User: The target is the mRNA-cleaving toxin of a MazEF toxin-antitoxin module from Streptomycetaceae, and the binder is a nanobody.

Target sequence: MTEIQRGSVWRVPTVGRDRTVLVVQHNAVIKHHPGGVACLIIQEVEDARDTLLTVVIEEPVRGAVMASDGHQFRPLRFEQGKCLGYLSAEDMERVNTALRAALDL

Starting nanobody: QVQLQESGGGLVQAGGSLRLSCAVSGSIRGILSVDWYRQAPGKQRELVASLAIWLGPYYADSVKGRFTITRDNAKNTVYLQMNSLKPEDTAVYYCHAFKDTGSPYGSVDEYWGQGTQVTVSS

Predicted starting complex, target first:
């Protein structure tokens, strides 16, 4: 299985449907905290609110990431899922900037 | 640059309660989580409970329902309320924090307290 890392995009199974998620948990935390991995759900661009905390991406999938909408997924979900790729460094820095604003980092 | 100062450990009878405190000071902007670990003699250090940014509390299965982690932002203090204590909870308890460095790669700094002994007699 591909390692779960910050910046990776996954399709993960959930009840009733699959979700596409961006891993935003710091890699050190992933290695040391077995309870869950912090993610942002990647929504359809048409369904997302257009805010200063919304980041639209095109690769590895087209979608919208809202930095205020954190979710936690258990590592088992990723074992049952599929890694779709990584955000570019540029897109990940846009996400980092939004997370800092939303979380007062 | 971040200091973690634990208090509240001690000796307690089985079935009793203790509340541990972790006072967080220094350059606290960017703290991602404040966590409690424990280490019993001859065992590896294990995560007990965690408060991470915008996630709910996490608990190890062995303490779920008995331990509660909370935060007082005004005092920059994280608490571990330990109820229904058992002899197997005997360990040194460590406060721990991850702090975001601001790197685009999501690197962290890691901080540990000195530890506080919790001893649960049967």
């Amino acid at each position: 299985m591909t390692e779960i890392q910050r910046g990776s995009v996954w399709r993960v199974p959930t009840v009733g449907r699959d979700r596409t998620v961006l891993v935003v948990q710091h890699n050190a935390v992933i290695k040391h905290h077995p309870g869950g991995v912090a993610c942002l759900i990647i929504q359809e661009v048409e369904d997302a609110r257009d805010t200063l905390l919304t980041v639209v991406i095109e690769e590895p999938v087209r979608g919208a990431v809202m930095a205020s909408d954190g979710h936690q997924f258990r590592p088992l979900r990723f074992e049952q899922g599929k890694c779709l790729g990584y955000l570019s460094a540029e897109d990940m820095e846009r996400v980092n900037t939004a997370l800092r604003a939303a979380l007062d980092l | 640059q971040v200091q973690l100062q634990e208090s509240g450990g001690g000796l307690v009878q089985a079935g009793g309660s203790l509340r541990l405190s972790c006072a967080v000071s220094g350059s606290i902007r960017g703290i991602l989580s404040v966590d409690w670990y424990r280490q019993a003699p001859g065992k590896q250090r294990e995560l007990v409970a965690s408060l991470a940014i915008w996630l709910g509390p996490y608990y190890a299965d062995s303490v779920k329902g008995r331990f509660t982690i909370t935060r007082d932002n005004a005092k920059n203090t994280v608490y571990l309320q330990m109820n229904s204590l058992k002899p197997e909870d005997t360990a040194v308890y460590y406060c721990h924090a991850f702090k975001d460095t601001g790197s685009p790669y999501g690197s962290v700094d890691e901080y540990w307290g000195q530890g506080t002994q919790v001893t649960v007699s049967s």

What does the site look like?

Advisor: It includes a histidine-rich stretch of the target from V24 to P34, nearby Q72, and the C-terminal region from L87 to L105, where nonpolar side chains mix with acidic E93 and D104. Both chains are numbered sequentially, without an antibody numbering scheme. Every structure and binding outcome here is computed, not measured. Each mutant is compared with the template, the best design so far.

User: What does L32V do?

Advisor: Predicted binding is much stronger, and this mutant becomes the template. In CDR1, the smaller valine rests against target H26, as leucine does. The changes lie elsewhere: binder P104 and Y105 gain contact with target A89 and G7, although binder R29 loses its salt bridge to target D104. The shorter side chain may let the loops settle differently.

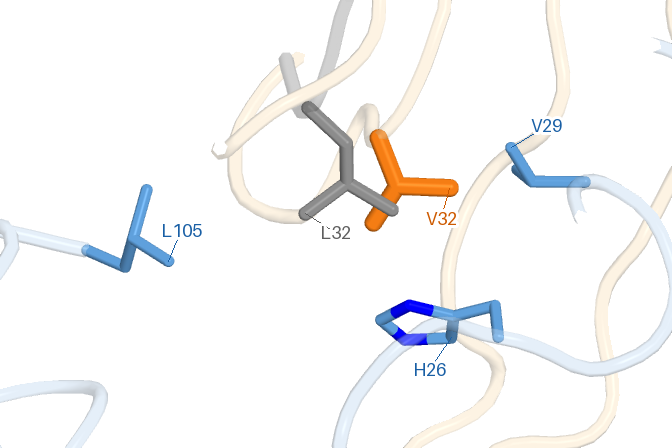
L32V near target H26, V29 and L105, with the old side chain gray, the new one orange and target residues blue. Each close-up shows one of several predicted models, with close polar atoms joined by dashes; the text goes by what most predictions agree on, which may be fewer bonds.

User: And D35F+L55A+G56T?

Advisor: This mutant comes out ahead in the prediction, so all three edits join the template. In CDR1, D35 has no lasting contact, whereas phenylalanine lies against target H32 and H33, rings that suit an aromatic partner. In CDR2, A55 mostly gives up leucine's contacts with target Q25, G36 and Q72. T56 hydrogen-bonds to target Q72 and, through backbone, H33, where glycine only grazes Q72. No single edit can take the credit.

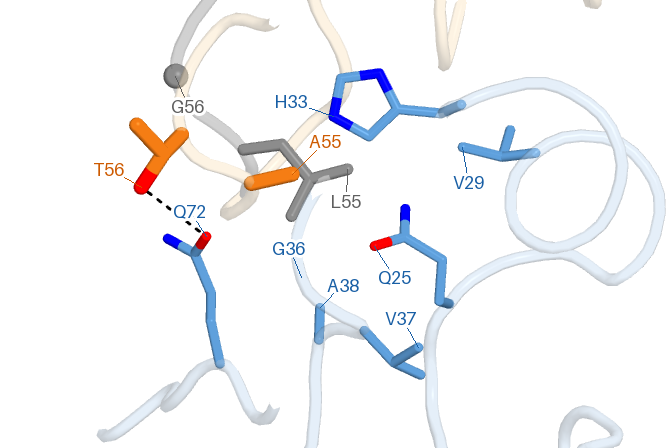
L55A and G56T near target Q25, H33, G36 and Q72.

User: How about W54L+Y105R+G106D?

Advisor: It is less likely to bind, by the model. In CDR2, leucine keeps tryptophan's contacts with target A38 and L103 but loses V24 and L99. In CDR3, Y105 sits against target G7, A89 and M92 and hydrogen-bonds to the backbone of L87 and A89; arginine only skims that surface. D106 adds hydrogen bonds to target N27. Losing the tyrosine's fit could outweigh that gain, but the edits are not separated here.

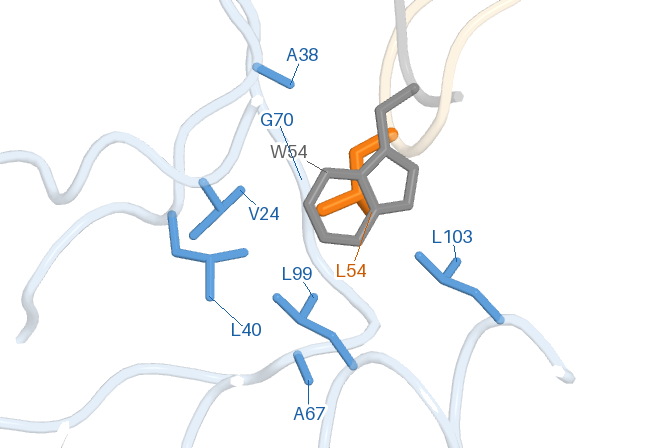
W54L near target V24, A38, L99 and L103.

User: What happens with S33R?

Advisor: It falls far behind in the prediction. The small CDR1 serine sits against target V29, and with arginine the model finds no reliable placement for the nanobody. A long, charged side chain probably cannot fit there.

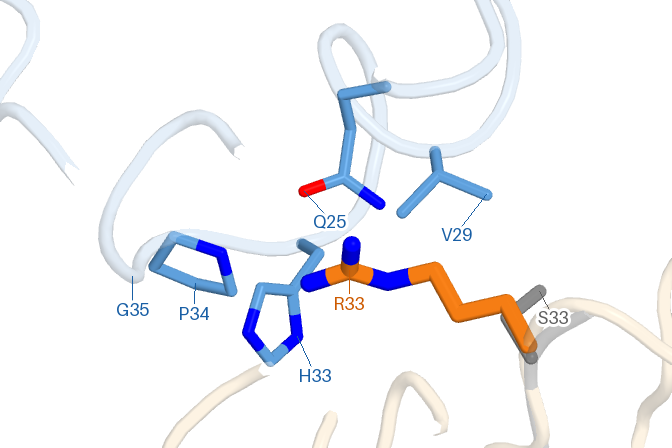
S33R laid onto the template's pose, near target Q25, V29 and H33.

User: And L51V+A55G+S103A?

Advisor: Predicted binding is much weaker. L51 and A55 in CDR2 and S103 in CDR3 only brush the target, around H33, Q72 and N96 respectively, and their smaller replacements touch even less. Binder T56 also loses its backbone hydrogen bond to target H33, and binder F98 loses contact with target H32. These residues may support the loop shapes, though which edit matters is unclear.

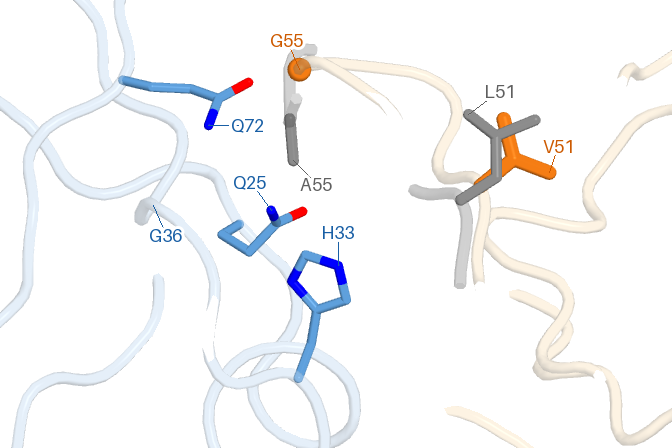
A55G and L51V, with target Q25, H33, G36 and Q72.

User: What about S50F?

Advisor: The mutant is less likely to bind, by the model. This CDR2 serine hydrogen-bonds to target H33. Phenylalanine touches target V29 and H33 but cannot make that bond, and binder S33, F35 and L47 each lose contact with this stretch. The ring seems to crowd its neighbors out.

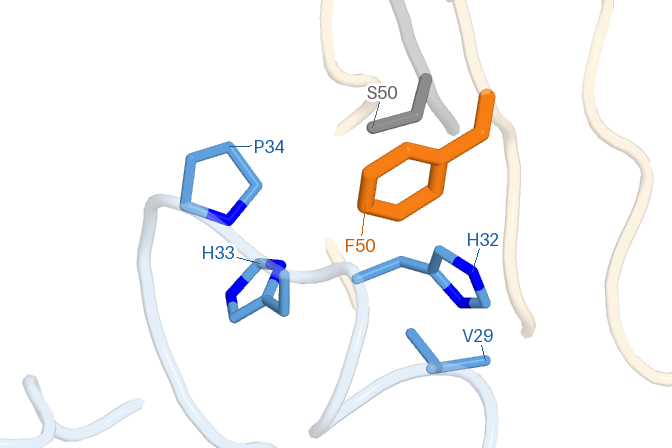
S50F near target V29, H32, H33 and P34.

User: How does R29Q fare?

Advisor: It comes out behind in the prediction. In this template, the CDR1 arginine lightly touches target D104 and L105, while glutamine makes no consistent contact. Arginine's reach and charge may together suit the acidic end of the target chain.

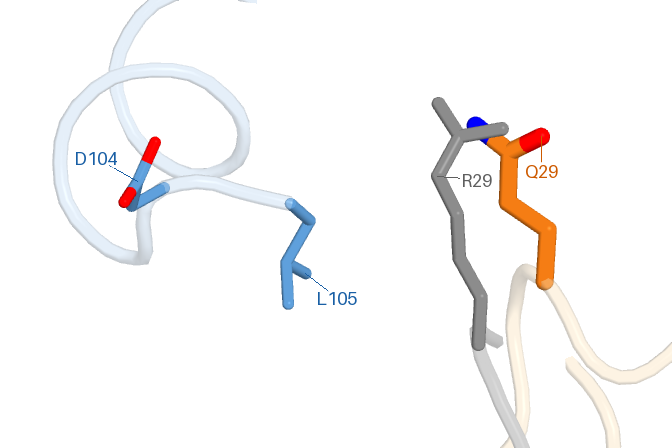
R29Q near target D104 and L105.

User: And F98R?

Advisor: By the model, it is far less likely to bind. F98 in CDR3 lies against target A28 and H32, and with arginine no dependable arrangement of the complex emerges. That patch appears to need an uncharged, nonpolar partner.

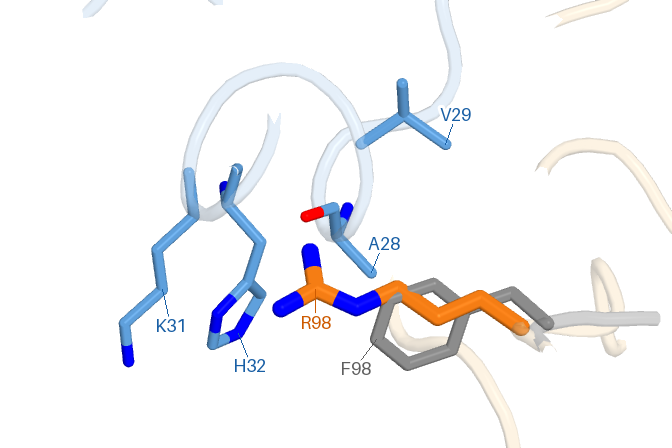
F98R laid onto the template's pose, near target A28, V29, K31 and H32.

User: What does R29K+L51W+A52Y do?

Advisor: Predicted binding is weaker. K29 and W51 lose the light contacts of the residues they replace. In CDR2, Y52 goes well beyond alanine's glancing touch, meeting target Q25, V29 and A38 and hydrogen-bonding to V24 and H26. Meanwhile, binder W54 loses target V24, and binder T56 loses its backbone bond to target H33. The new contacts may displace useful ones, but no edit can be singled out.

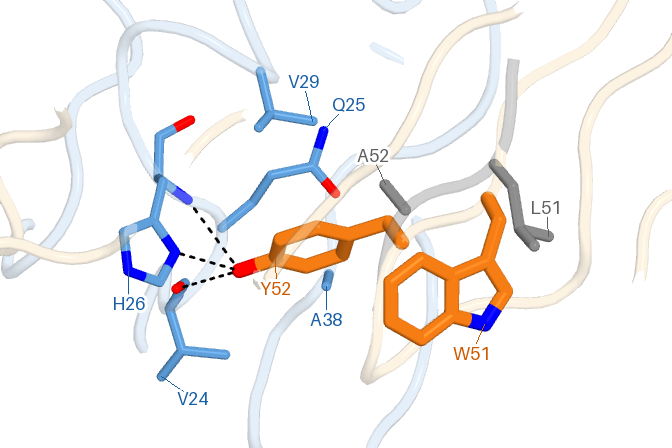
A52Y and L51W, with target V24, Q25, H26, V29 and A38.

User: How about W54E?

Advisor: This mutant comes out far behind in the prediction. The CDR2 tryptophan lies among target V24, A38, L99 and L103, all nonpolar, and with glutamate the model cannot place the nanobody convincingly. Burying a negative charge there is probably costly.

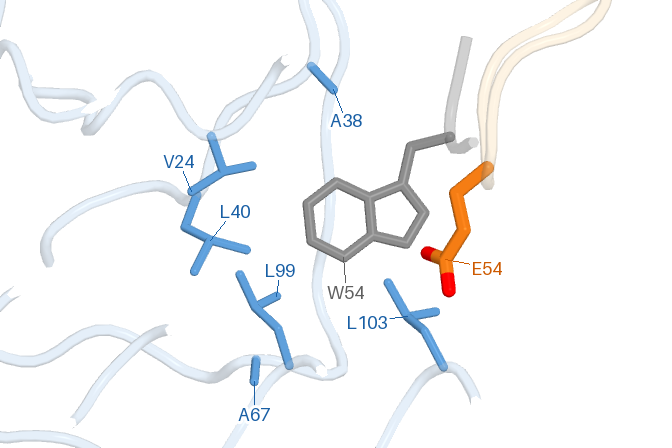
W54E laid onto the template's pose, near target V24, A38, L99 and L103.

User: And G106R?

Advisor: Predicted binding is much weaker. The CDR3 glycine grazes target R6 and H26, and arginine makes only faint contact with target R6, E93 and N96. Next door, binder P104 loses target A89 and its backbone hydrogen bond to N96, while binder Y105 loses target G7. Replacing the flexible glycine may distort the loop tip.

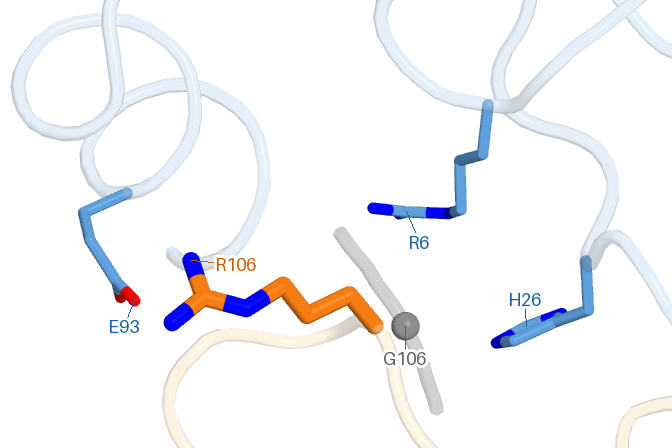
G106R near target R6, H26 and E93.

User: What happens with S33D+S50N+T56H?

Advisor: The model makes it less likely to bind. D33 trades contact with target V29 for hydrogen bonds to target H26 and H33. N50 touches target P34 but lacks serine's bond to H33, and H56 loses threonine's bonds to target H33 and Q72. Binder F35 also slips off target H32 and H33. The new bonds apparently fail to replace the old network, though the blame cannot be divided.

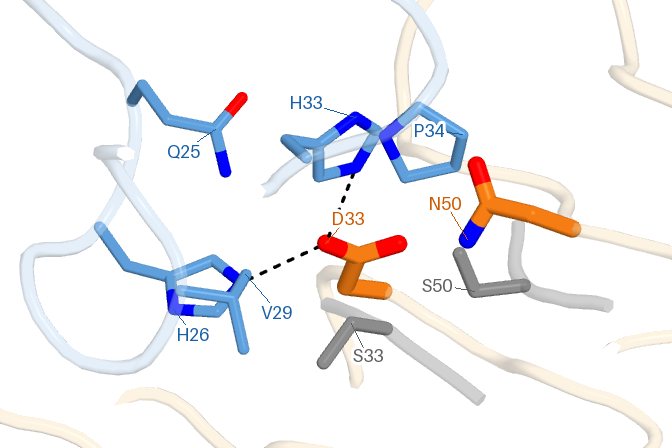
S33D and S50N near target H26, V29, H33 and P34.

User: What about W54L alone?

Advisor: It comes out ahead in the prediction and becomes the template. Leucine keeps only target L103 from tryptophan's nonpolar contacts, and neighboring binder I53 now touches L103 too. The contacts do not fully explain the gain, but a smaller nonpolar residue may seat CDR2 better. This also points to Y105R, G106D or their combination with leucine as the trouble in the earlier triple mutant.

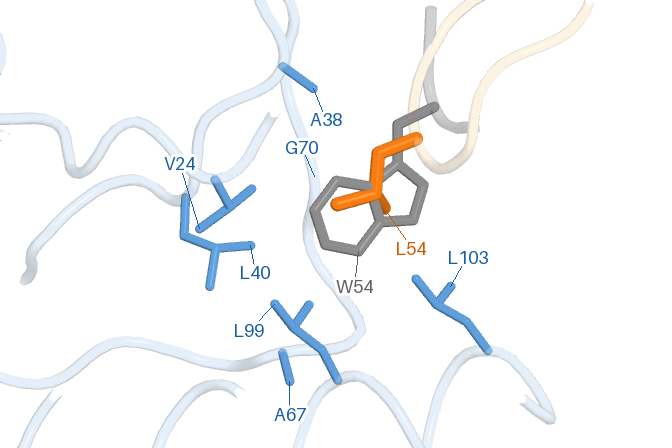
W54L near target V24, A38, L99 and L103.

User: And S33R on this template?

Advisor: It is again far less likely to bind, by the model. Serine still rests against target V29, and arginine again leaves the complex without a trustworthy pose. The smaller residue at binder position 54 does not seem to make room for it.

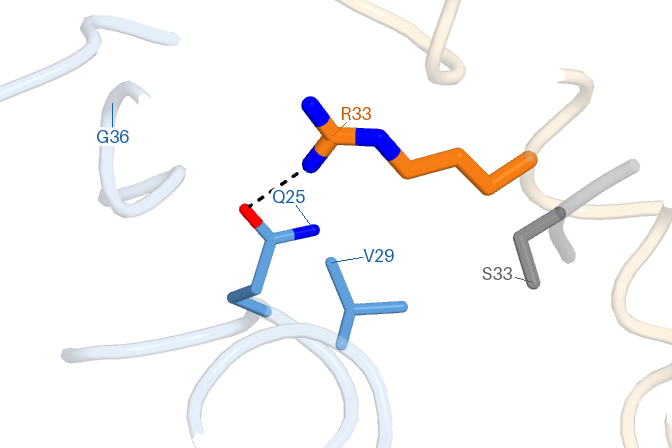
S33R near target Q25, V29 and G36.

User: How does G30R fare?

Advisor: Predicted binding is weaker. The CDR1 glycine just brushes target L105, whereas arginine brings a positive charge near target R100. Binder R29, which in this template forms a salt bridge with target D104 and touches L105, loses both interactions. Repulsion may shift the loop, and new CDR2 backbone bonds to target Q25 and Q72 apparently do not compensate.

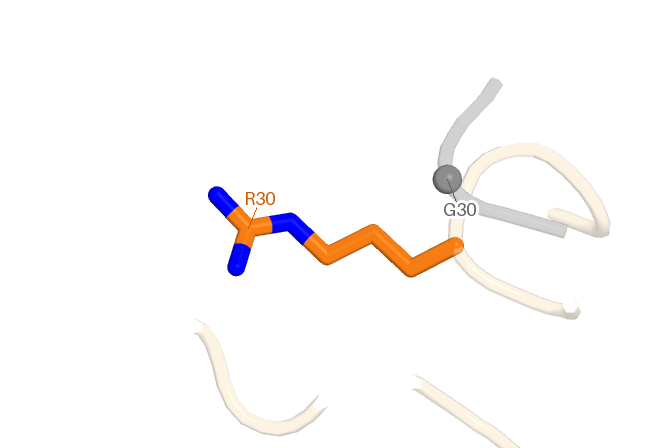
G30R, with no target residue close enough to be drawn.

User: And F98E?

Advisor: It lands far behind in the prediction. Phenylalanine covers target A28 and H32, while glutamate yields no reliable docking. Arginine fares similarly, so the likely problem is exchanging the nonpolar ring for a charge of either sign.

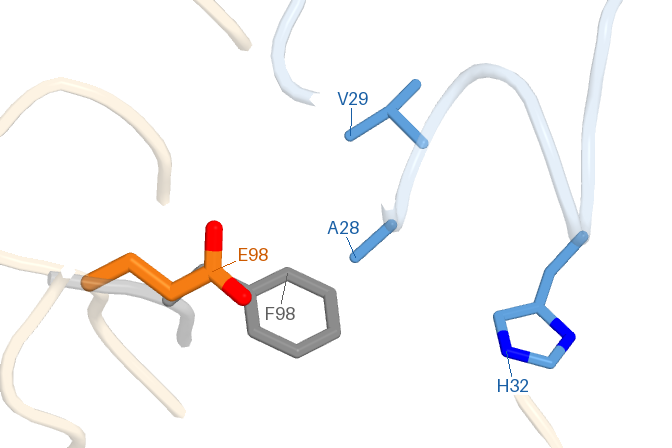
F98E near target A28, V29 and H32.

User: Which design is best overall?

Advisor: The one carrying L32V+D35F+W54L+L55A+G56T. Its predicted binding is much stronger than the starting nanobody's, and its interface is modelled with confidence.

Final sequence: QVQLQESGGGLVQAGGSLRLSCAVSGSIRGIVSVFWYRQAPGKQRELVASLAILATPYYADSVKGRFTITRDNAKNTVYLQMNSLKPEDTAVYYCHAFKDTGSPYGSVDEYWGQGTQVTVSS

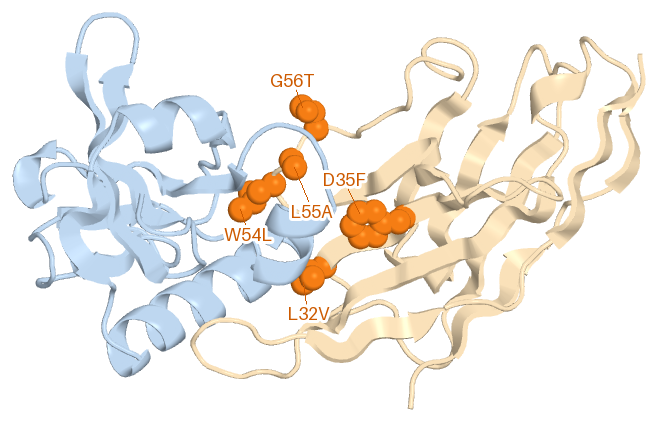
The final complex, with the target pale blue, the binder pale orange and side chains that differ from the start as orange spheres.

User: What does this target want from a binder?

Advisor: The predictions favor a mix of rings and compact side chains along the target's histidine-rich stretch. Binder F98 and F35 lie against target H32, with F98 also covering A28. Binder V32 meets target H26, and S33 fits against target V29. Binder S50 and T56 supply hydrogen bonds to target H33, with T56 also reaching Q72. F35 and T56 arrive together, so their separate worth is uncertain.

On the target's C-terminal region, the predictions favor a nonpolar residue at binder position 54 against L103, with leucine preferred to tryptophan, and arginine at binder position 29 beside D104. In CDR3, the best design keeps P104 and Y105 against the surface around target A89, followed by glycine at 106.

The predictions argue against either charge at binder position 98, glutamate at 54, arginine at 30, 33 or 106, and a bulky ring at 50. Added contacts alone are a poor guide, since they often come at the expense of those made by neighboring residues.